# Reshaping an antibody Fv against a DUF5405 domain, one question at a time

The target, a DUF5405 domain-containing protein from Bastillevirinae: MNIQLNENYKLTSDQHNVILNRKNKKKEDNPNTEDTYSAIAFYPNLEQACNGLIDKEIRLSEATSIEQLVNDMTKLKDEIVVAIKESGGK

The starting binder, an antibody Fv with a heavy (H:) and a light (L:) chain: VH: QVQLVESGAEVKKPGSSVKVSCKASGGDFYNFAISWVRQAPGQGPEWMGGIRLMDGETKYAPKFQGRVTITADDFAGTVYMELSSLRSEDTAMYYCAKALFDFYFDDPDVWGKGTTVTVSS VL: QSVLTQPPSVSAAPGQKVTISCSGSSSNIEDGYVSWYQQLPGTAPKLLIYDDDKRLSGIPDRFSGSKSGTSATLGITGLQTGDEADYYCGTDDSSLDLPGVFGGGTKLTVL

Backbone model:
């Protein structure tokens, strides 16, 4: 499995897990390098991985109001749904 | 929200051991990376070690290797830290903390309230 | 003694700006990711900033982080009396093989 959810996140899998990956920050002015990702969480299934991403993004959000936070999470949820549909998954 | 609660304060004699528990509630326990961090009076925090709950992998700071053991009980939702061969220099506040990103020990985000371990004759 | 060096104290008046420095090395601040913590008396540290310059949810935009080379800086504008606390920088260190090293702390006094 290799599903790009949005600019910053993708899902991969191994024999037992759905793996949530986050894009690494580029440390230097080296714009020609390919983006790299690091595993940040492991889940037994796709549903738990998606719920887990939403919970993490709530914690990481720089939103300054509840209204902005809800907007941001709604957009994230829509991105996840679109990405899953395009991959042919459930 | 994730909450962490350490066991109560302890007074110990030099040469003994202490075992502190950290009960987690909320969140997805098996994905947590839990660290133990101590803070002596007037000092900065000091990372001691941690456990990645998904696979049980542990890491220890070299300073504590051989004296510290970190374990977990998945059913109780609890992580334990045992520190042996106690000395007066081990007198500190001990915290458990959940990393911001579950797979790595970096950036402790959710901290317990801490528990005091006092080592005195 | 920490591999991350912070000034012992800083002070400023309400409404002003203060910066808190954190000096390290290539094996920690430069190559790693810097975090900043606030510790009010009698409480656990609170994570404010991660990945050098990103605020966690609920942290006011008066708090900012930056990094240049082996040095990192926490900036606090519009100082309030409630900002009086100890502040710590943190990062990983590849040379020591530690996922967390912390500075010795800086006491902020708002006069």
């Amino acid at each position: 499995m290799n599903i790009q959810l949005n600019e910053n996140y993708k899902l991969t899998s191994d024999q037992h897990n759905v793996i949530l990956n986050r894009k690494n920050k580029k440390k230097e002015d080296n714009p020609n390098t390919e983006d790299t990702y690091s595993a940040i969480a492991f889940y037994p299934n796709l549903e738990q991985a998606c719920n887990g991403l939403i919970d993490k993004e709530i914690r990481l959000s720089e939103a300054t109001s509840i209204e902005q936070l809800v907007n941001d999470m709604t957009k994230l949820k829509d991105e996840i749904v679109v990405a899953i549909k395009e991959s042919g998954g459930k | 929200q994730v909450q962490l609660v350490e066991s109560g304060a302890e007074v110990k004699k030099p040469g003994s051991s202490v075992k502190v528990s950290c009960k987690a509630s909320g969140g997805d326990f098996y994905n947590f990376a839990i660290s133990w961090v101590r803070q002596a009076p007037g000092q900065g925090p000091e990372w001691m070690g941690g456990i990645r709950l998904m696979d049980g992998e542990t890491k220890y700071a070299p300073k504590f290797q051989g004296r510290v053991t970190i374990t977990a009980d998945d059913f109780a939702g609890t992580v334990y830290m045992e520190l042996s061969s106690l000395r007066s220099e081990d007198t500190a506040m001990y915290y458990c903390a959940k990393a911001l990103f579950d797979f790595y020990f970096d950036d402790p985000d959710v901290w317990g309230k801490g528990t005091t371990v006092t080592v005195s004759s | 003694q920490s591999v991350l060096t912070q000034p012992p104290s800083v002070s400023a008046a309400p409404g002003q700006k203060v910066t808190i420095s954190c000096s390290g090395s290539s094996s920690n601040i430069e190559d790693g990711y810097v975090s900043w913590y606030q510790q009010l008396p009698g409480t656990a540290p609170k994570l404010l900033i991660y990945d050098d310059d990103k605020r966690l949810s609920g942290i006011p935009d008066r708090f900012s982080g930056s990094k240049s080379g082996t040095s990192a800086t926490l900036g606090i504008t519009g100082l309030q009396t409630g900002d009086e606390a100890d502040y710590y920088c943190g990062t990983d260190d590849s040379s020591l093989d530690l996922p967390g090293v912390f500075g010795g702390g800086t006491k902020l006094t708002v006069l």

Where does the antibody sit? It covers a patch built from target strands (R22 and S38 to Y43), helices (K56, I58 to L60, I66 and L69) and loops (K25, K27, E28, D29 and S61 to T64). The patch mixes greasy residues with many positive charges. In the starting design, CDR-H3 and CDR-L2 make most of the contacts.

How should the names be read? Binder residues carry the prefix H: or L: and are numbered sequentially along each chain; residues without a prefix belong to the target. Structures and binding changes alike are a model's computations, not laboratory observations. Each variant is compared with the baseline, the best design up to that point.

## L:D51S

What happens when the acidic residue at position 51 in CDR-L2 becomes a small, neutral serine?

The variant is predicted to bind more weakly, so the baseline stays as it is. L:D51 forms a salt bridge with the target's R22, and its backbone hydrogen-bonds to K25. The model gives no reliable placement for the serine, but a likely factor is that it has no charge to offer R22.

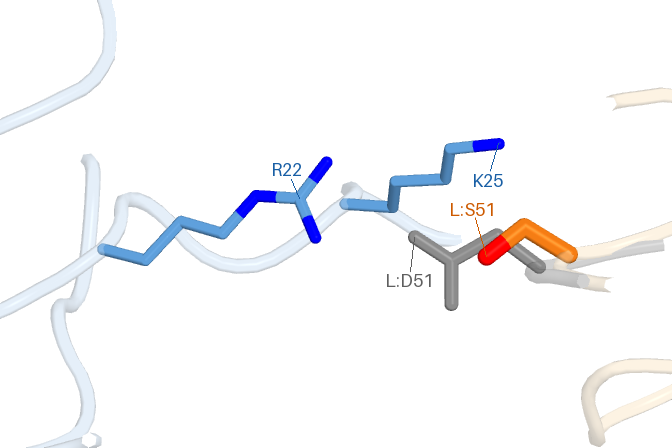
L:D51S near the target's R22 and K25, with the old side chain in gray, the new one in orange and target residues in blue. Each close-up shows one of several predicted models, with close polar atoms joined by dashes; the text goes by what most predictions agree on, which may be fewer bonds.

## L:S57F

What does a large aromatic side chain do at position 57, also in CDR-L2, in place of serine?

This variant is predicted to bind more tightly, and L:S57F joins the baseline. The serine side chain hydrogen-bonds to the backbone of I58, and that bond is lost. The backbone pairing with R59 and S61 remains, while the contact with R59 widens to include S61, A63 and L69. The extra greasy contact probably outweighs the lost bond, and also the loss of a backbone pairing between H:D102 and I40.

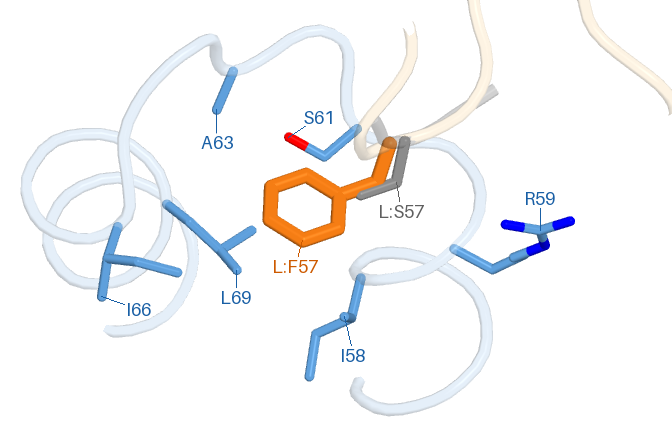
L:S57F with the target's I58, R59, S61, A63, I66 and L69.

## H:D102Y

Can tyrosine replace the aspartate at position 102 in CDR-H3?

The variant is expected to be a far weaker binder, and the baseline is unchanged. H:D102 makes a salt bridge with the target's K56. No trustworthy position emerges for the tyrosine, though its lack of negative charge probably costs that partnership.

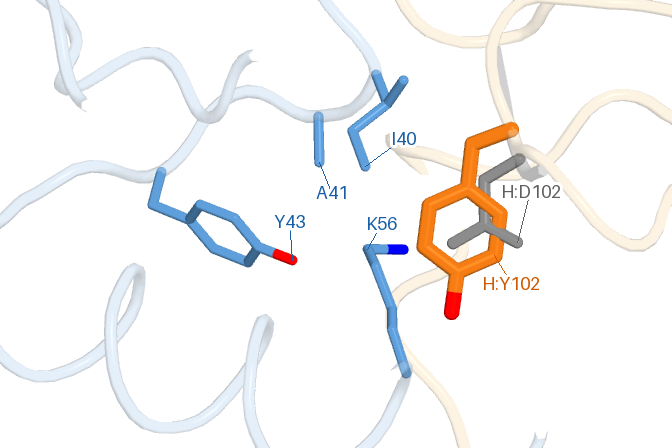
H:D102Y laid onto the earlier design's pose, with the target's I40, A41, Y43 and K56.

## H:F103I + L:D51E

What if CDR-H3 swaps phenylalanine for the smaller isoleucine at 103, while CDR-L2 swaps aspartate for the longer glutamate at 51?

Together these mutations are computed to be favorable, and both enter the baseline. H:F103 rests against I40 and F42; H:I103 keeps those neighbors and adds A39. L:E51 retains the salt bridge with R22 and the backbone hydrogen bond to K25. Elsewhere, L:K54 now lies near the like-charged R22, and L:F57 loses its contact with A63. Both replacements plausibly suit their surroundings, one greasy and one acidic, but the gain cannot be divided between them.

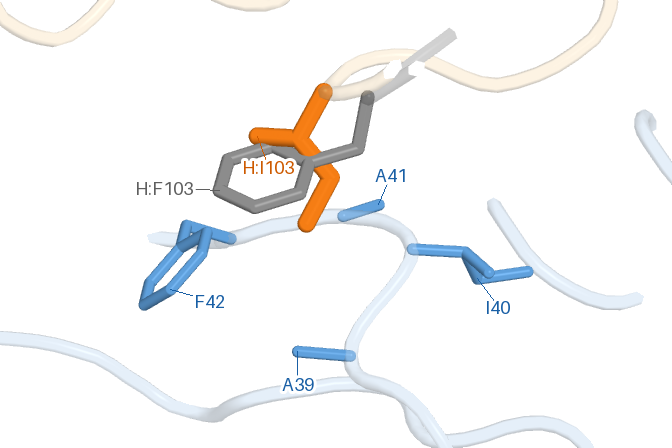
H:F103I with the target's A39, I40, A41 and F42.

## H:F101R

What does a long, positively charged arginine do at position 101 in CDR-H3, where phenylalanine stands?

It is predicted to bind far more weakly, so phenylalanine stays. H:F101 packs against R22, I40 and L60. The arginine still reaches R22 and L60 but loses I40, and it brings a second positive charge up to R22, a probable source of repulsion. The whole pose also shifts: H:D102 loses its salt bridge with K56, H:I103 loses A39, and L:K54 moves away from R22.

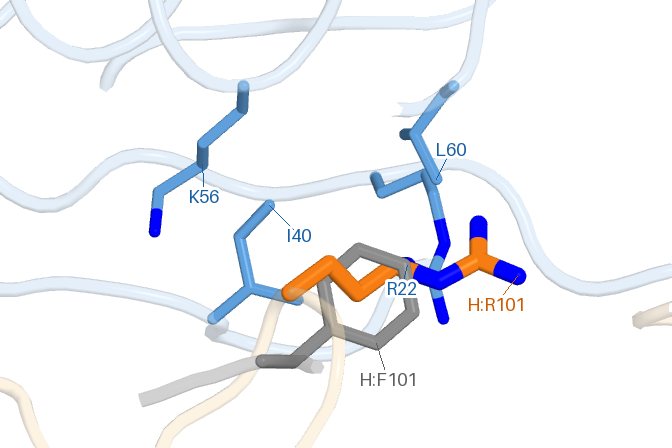
H:F101R with the target's R22, I40, K56 and L60.

## L:Y50R + L:R55Y

What if the light chain gains an arginine at framework position 50 and gives one up at position 55 in CDR-L2?

The pair is expected to make a far weaker binder, and neither mutation is kept. L:R50 preserves the packing on L60 and the hydrogen bond to its backbone, but now sits near R22. L:Y55 keeps its contact and backbone hydrogen bond with E62, yet loses the salt bridge there. Around them, L:F57 picks up A63 but drops its backbone pairing with R59, L:L56 leaves L60, and L:K54 is no longer close to R22. Unfavorable charge changes at both positions may contribute, in proportions this variant cannot reveal.

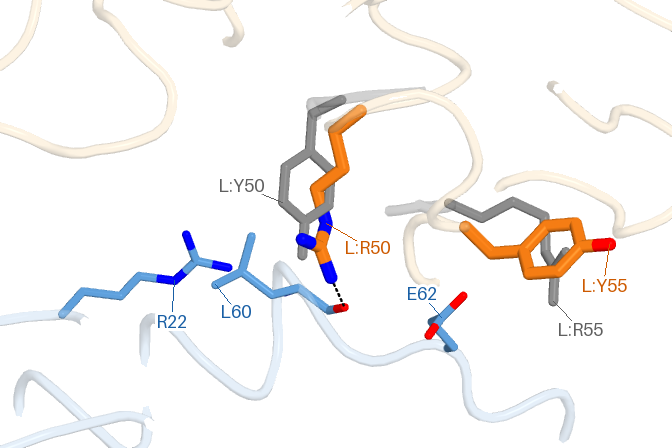
L:Y50R and L:R55Y with the target's R22, L60 and E62.

## H:M54I

Does it matter whether position 54 in CDR-H2 holds methionine or isoleucine?

The variant is predicted to bind about as well as the baseline, which keeps its methionine. Either side chain packs against the target's F42. Both are greasy, which probably explains why the swap matters so little.

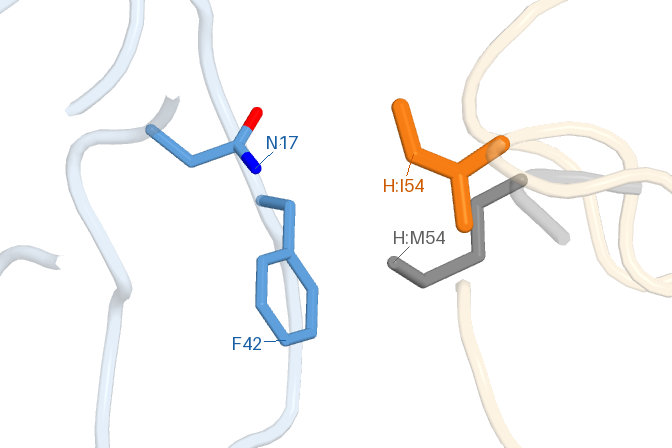
H:M54I with the target's N17 and F42.

## L:K54T + L:R55K

What if two neighbors in CDR-L2 change at once, lysine to threonine at 54 and arginine to lysine at 55?

This variant is computed to be strongly unfavorable, and the baseline stands. L:T54 removes a positive charge from beside R22, hydrogen-bonds to K25 and packs on E62. L:K55, however, loses the salt bridge and backbone hydrogen bond that L:R55 makes with E62, leaving only slight contacts with L60, S61 and E62. L:F57 also trades R59 for A63, L:D52 loses its salt bridge with K25, and L:K67 comes near the like-charged K27. The lost pairing with E62 is a plausible cause, though the two mutations are not tested apart.

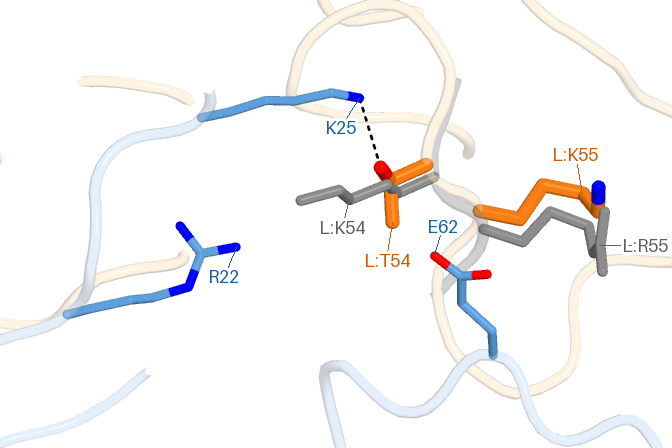
L:K54T and L:R55K with the target's R22, K25 and E62.

## H:Y104M

What does flexible, greasy methionine do in place of tyrosine at position 104 in CDR-H3?

It is predicted to bind more tightly, and H:Y104M becomes part of the baseline. The contacts do not explain why. H:Y104 packs on S38 and I40 and hydrogen-bonds to the backbone of A39, whereas H:M104 shows only the packing on S38.

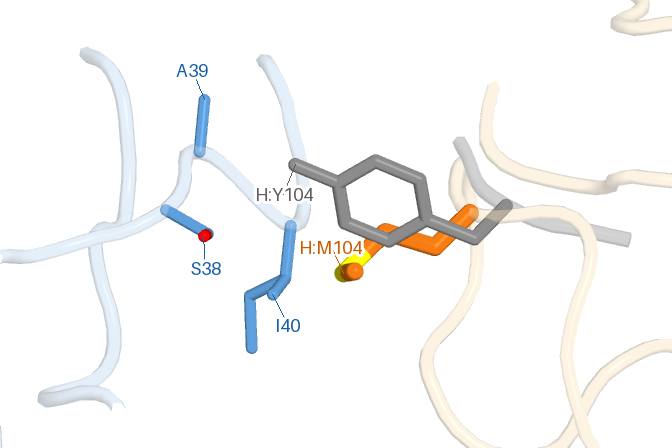
H:Y104M with the target's S38, A39 and I40.

## L:E51D + L:L56R

What if CDR-L2 returns to aspartate at 51 and takes an arginine in place of leucine at 56?

The combination is expected to be a far weaker binder, so both mutations are dropped. L:E51 bridges to R22, with a backbone hydrogen bond to K25, and L:L56 packs on R59 and L60. The model places neither new residue dependably. Bringing arginine near the positive R59 may well hurt, but the variant does not isolate that effect.

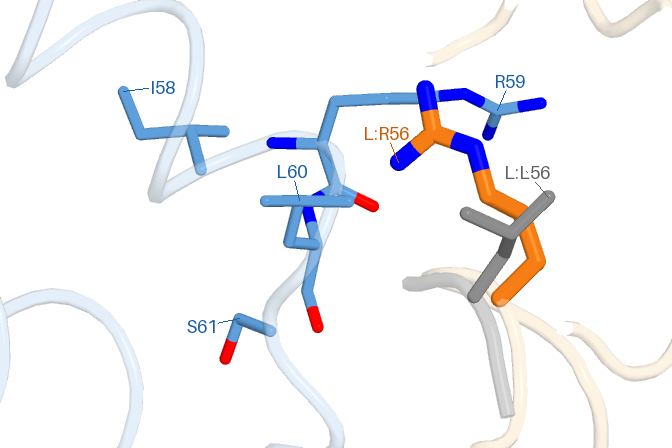
L:L56R laid onto the earlier design's pose, with the target's I58, R59, L60 and S61.

## H:D28G + H:L100N

What if the heavy chain loses an acidic side chain at 28 in CDR-H1 and a greasy one at 100 in CDR-H3?

The variant is predicted to bind far more weakly, and the baseline holds. H:D28 makes only slight contact with F42 and Y43. H:L100 does more, packing on L60 while its backbone hydrogen-bonds to K56. Neither replacement has a dependable placement. Polar asparagine is probably a poorer match for L60, but the share owed to each mutation is unknown.

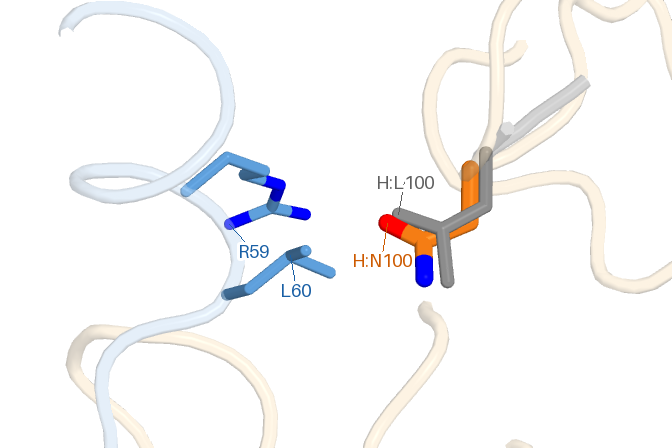
H:L100N laid onto the earlier design's pose, with the target's R59 and L60.

## L:D31N + L:F57P

What if L:D31 in CDR-L1 loses its charge while L:F57 in CDR-L2 becomes proline?

Together they are computed to be strongly unfavorable, and neither is carried forward. L:D31 only grazes K27, whereas L:F57 packs on R59, S61, A63 and L69 and pairs through its backbone with R59 and S61. The new residues have no settled position. Proline, smaller and without an aromatic ring, probably fills this greasy site less well, though L:D31N may also play a part.

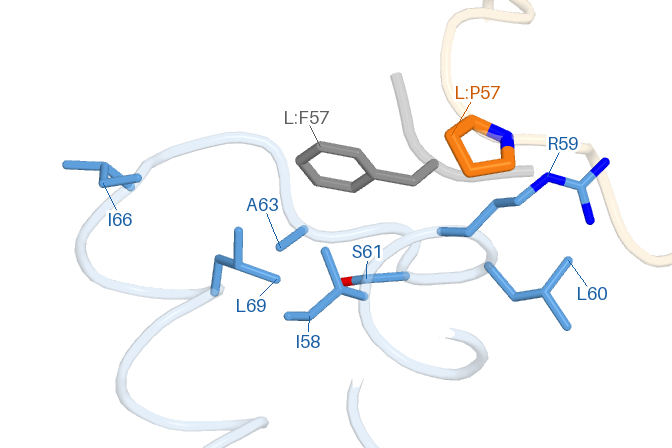
L:F57P with the target's I58, R59, L60, S61, A63, I66 and L69.

## H:F101D

Might an acidic residue suit position 101 in CDR-H3, given that R22 is close by?

The variant is expected to be a far weaker binder, and phenylalanine remains. H:F101 packs on R22 and L60 in the current baseline, and no firm pose is found for the aspartate. Opposite charge to R22 is evidently not enough in the model; a small, charged side chain probably cannot replace the greasy contact with L60.

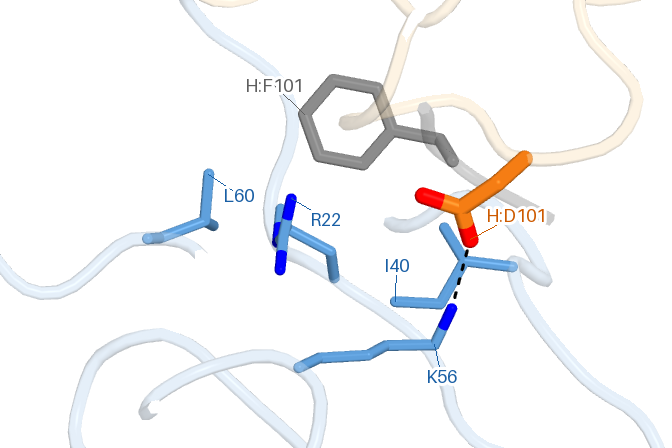
H:F101D with the target's R22, I40, K56 and L60.

## H:Y30N + H:D102Q

What if tyrosine 30 in CDR-H1 becomes asparagine, and aspartate 102 in CDR-H3 becomes its neutral relative glutamine?

This pair is predicted to bind far more weakly, leaving the baseline alone. H:Y30 lightly touches N17 and F42, while H:D102 holds the salt bridge with K56. Neither new side chain is placed with confidence. Glutamine is polar but uncharged, so losing the K56 salt bridge is a likely contributor, as it is for H:D102Y, although H:Y30N may matter too.

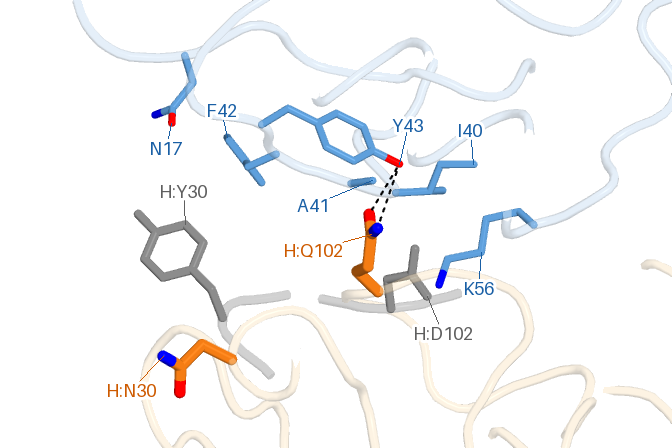
H:Y30N and H:D102Q with the target's N17, I40, A41, F42, Y43 and K56.

## H:M104W + L:Y50I

What if position 104 in CDR-H3 takes bulky tryptophan and framework position 50 in the light chain takes isoleucine?

The variant is computed to be strongly unfavorable, and both positions keep their baseline residues. H:W104 hydrogen-bonds to the backbone of A39 but gives up the packing on S38. L:I50 merely grazes L60, where L:Y50 packs and hydrogen-bonds to the backbone. H:F101 and H:D102 gain contacts with I40 and A41, but H:N31 loses A41 and H:L100 loses both L60 and its bond to K56. Isoleucine's lack of a polar group probably accounts for the missing bond at L60; how much each mutation costs remains open.

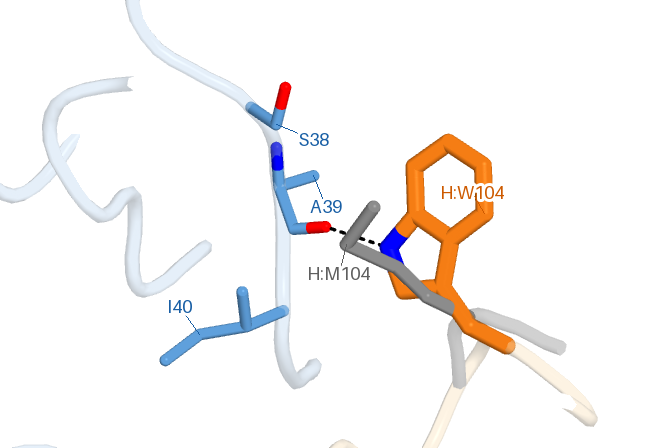
H:M104W with the target's S38, A39 and I40.

## H:N31T

Can the smaller threonine stand in for asparagine at position 31 in CDR-H1?

It is predicted to bind far more weakly, so asparagine stays. H:N31 packs on A41 and F42, and its side chain hydrogen-bonds to the backbone of F42. The threonine's position is uncertain, but it is shorter and has no amide group, so it probably cannot reproduce both contacts.

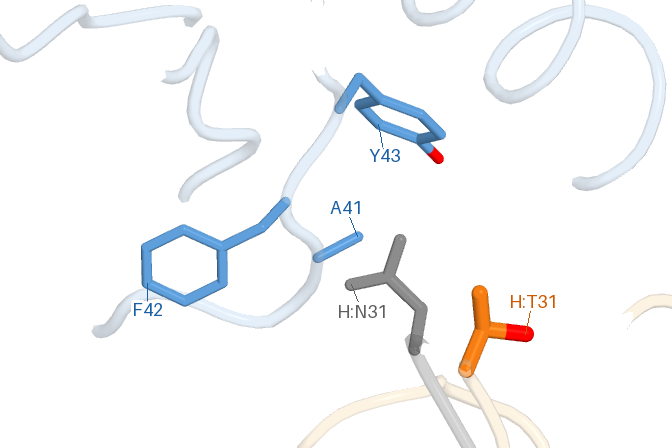
H:N31T with the target's A41, F42 and Y43.

## L:Y33V + L:D53N

What if CDR-L1 exchanges tyrosine for smaller valine at 33, and CDR-L2 exchanges aspartate for neutral asparagine at 53?

Together the mutations are predicted to bind more tightly, and both join the baseline. The contacts offer no clear reason. L:V33 still packs on K25 but loses the tyrosine's hydrogen bond to that residue's backbone, and position 53 keeps the same faint touches on K25 and E62. Which mutation helps is not known.

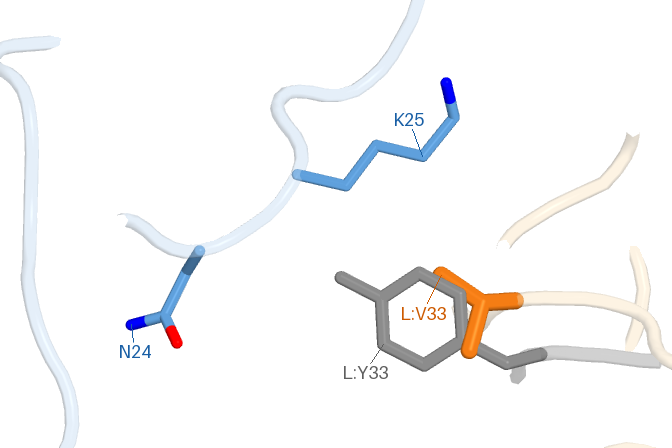
L:Y33V with the target's N24 and K25.

## The design that results

Which design comes out best overall? It is the last baseline, carrying H:F103I + H:Y104M + L:Y33V + L:D51E + L:D53N + L:S57F, and it is expected to be a far stronger binder than the starting design.

The final binder, heavy and light chains: VH: QVQLVESGAEVKKPGSSVKVSCKASGGDFYNFAISWVRQAPGQGPEWMGGIRLMDGETKYAPKFQGRVTITADDFAGTVYMELSSLRSEDTAMYYCAKALFDIMFDDPDVWGKGTTVTVSS VL: QSVLTQPPSVSAAPGQKVTISCSGSSSNIEDGVVSWYQQLPGTAPKLLIYEDNKRLFGIPDRFSGSKSGTSATLGITGLQTGDEADYYCGTDDSSLDLPGVFGGGTKLTVL

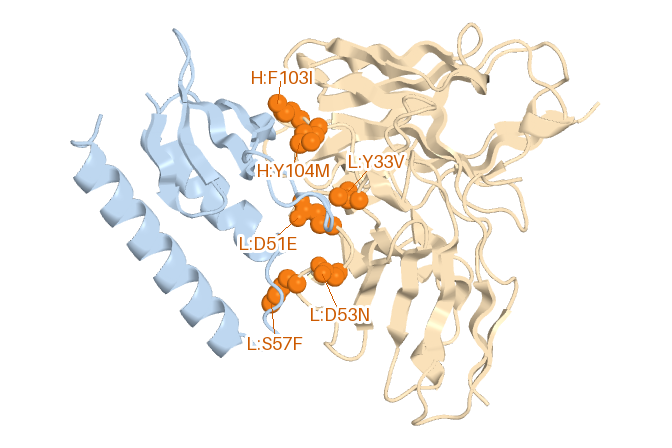
The whole final complex, with the target in pale blue, the binder in pale orange and side chains that differ from the start as orange spheres.

## What this target wants from a binder

Which positions carry the interface? In the heavy chain, the predictions favor phenylalanine at H:101, against R22 and L60; both arginine and aspartate fail there on their own. They favor aspartate at H:102 for K56, and asparagine at H:31 for F42. Greasy side chains suit H:54 and H:103, where more than one is tolerated. Methionine is favored over tyrosine at H:104, for reasons the contacts leave unclear.

In the light chain, an acidic residue at L:51 answers R22, and a large aromatic at L:57 covers R59, S61, A63 and L69. Tyrosine at L:50, arginine at L:55 and leucine at L:56 also look worth keeping, as does leucine at H:100, but their replacements are tested only in pairs, so that advice is less certain.

What should be avoided? The predictions speak against removing the negative charges that face R22 and K56, and against putting charge in place of the phenylalanine at H:101. Extra positive charge near R22 or R59 also looks risky, although L:K54 is tolerated close to R22. A lost hydrogen bond is not always costly: L:S57F gives one up and is still predicted to bind more tightly.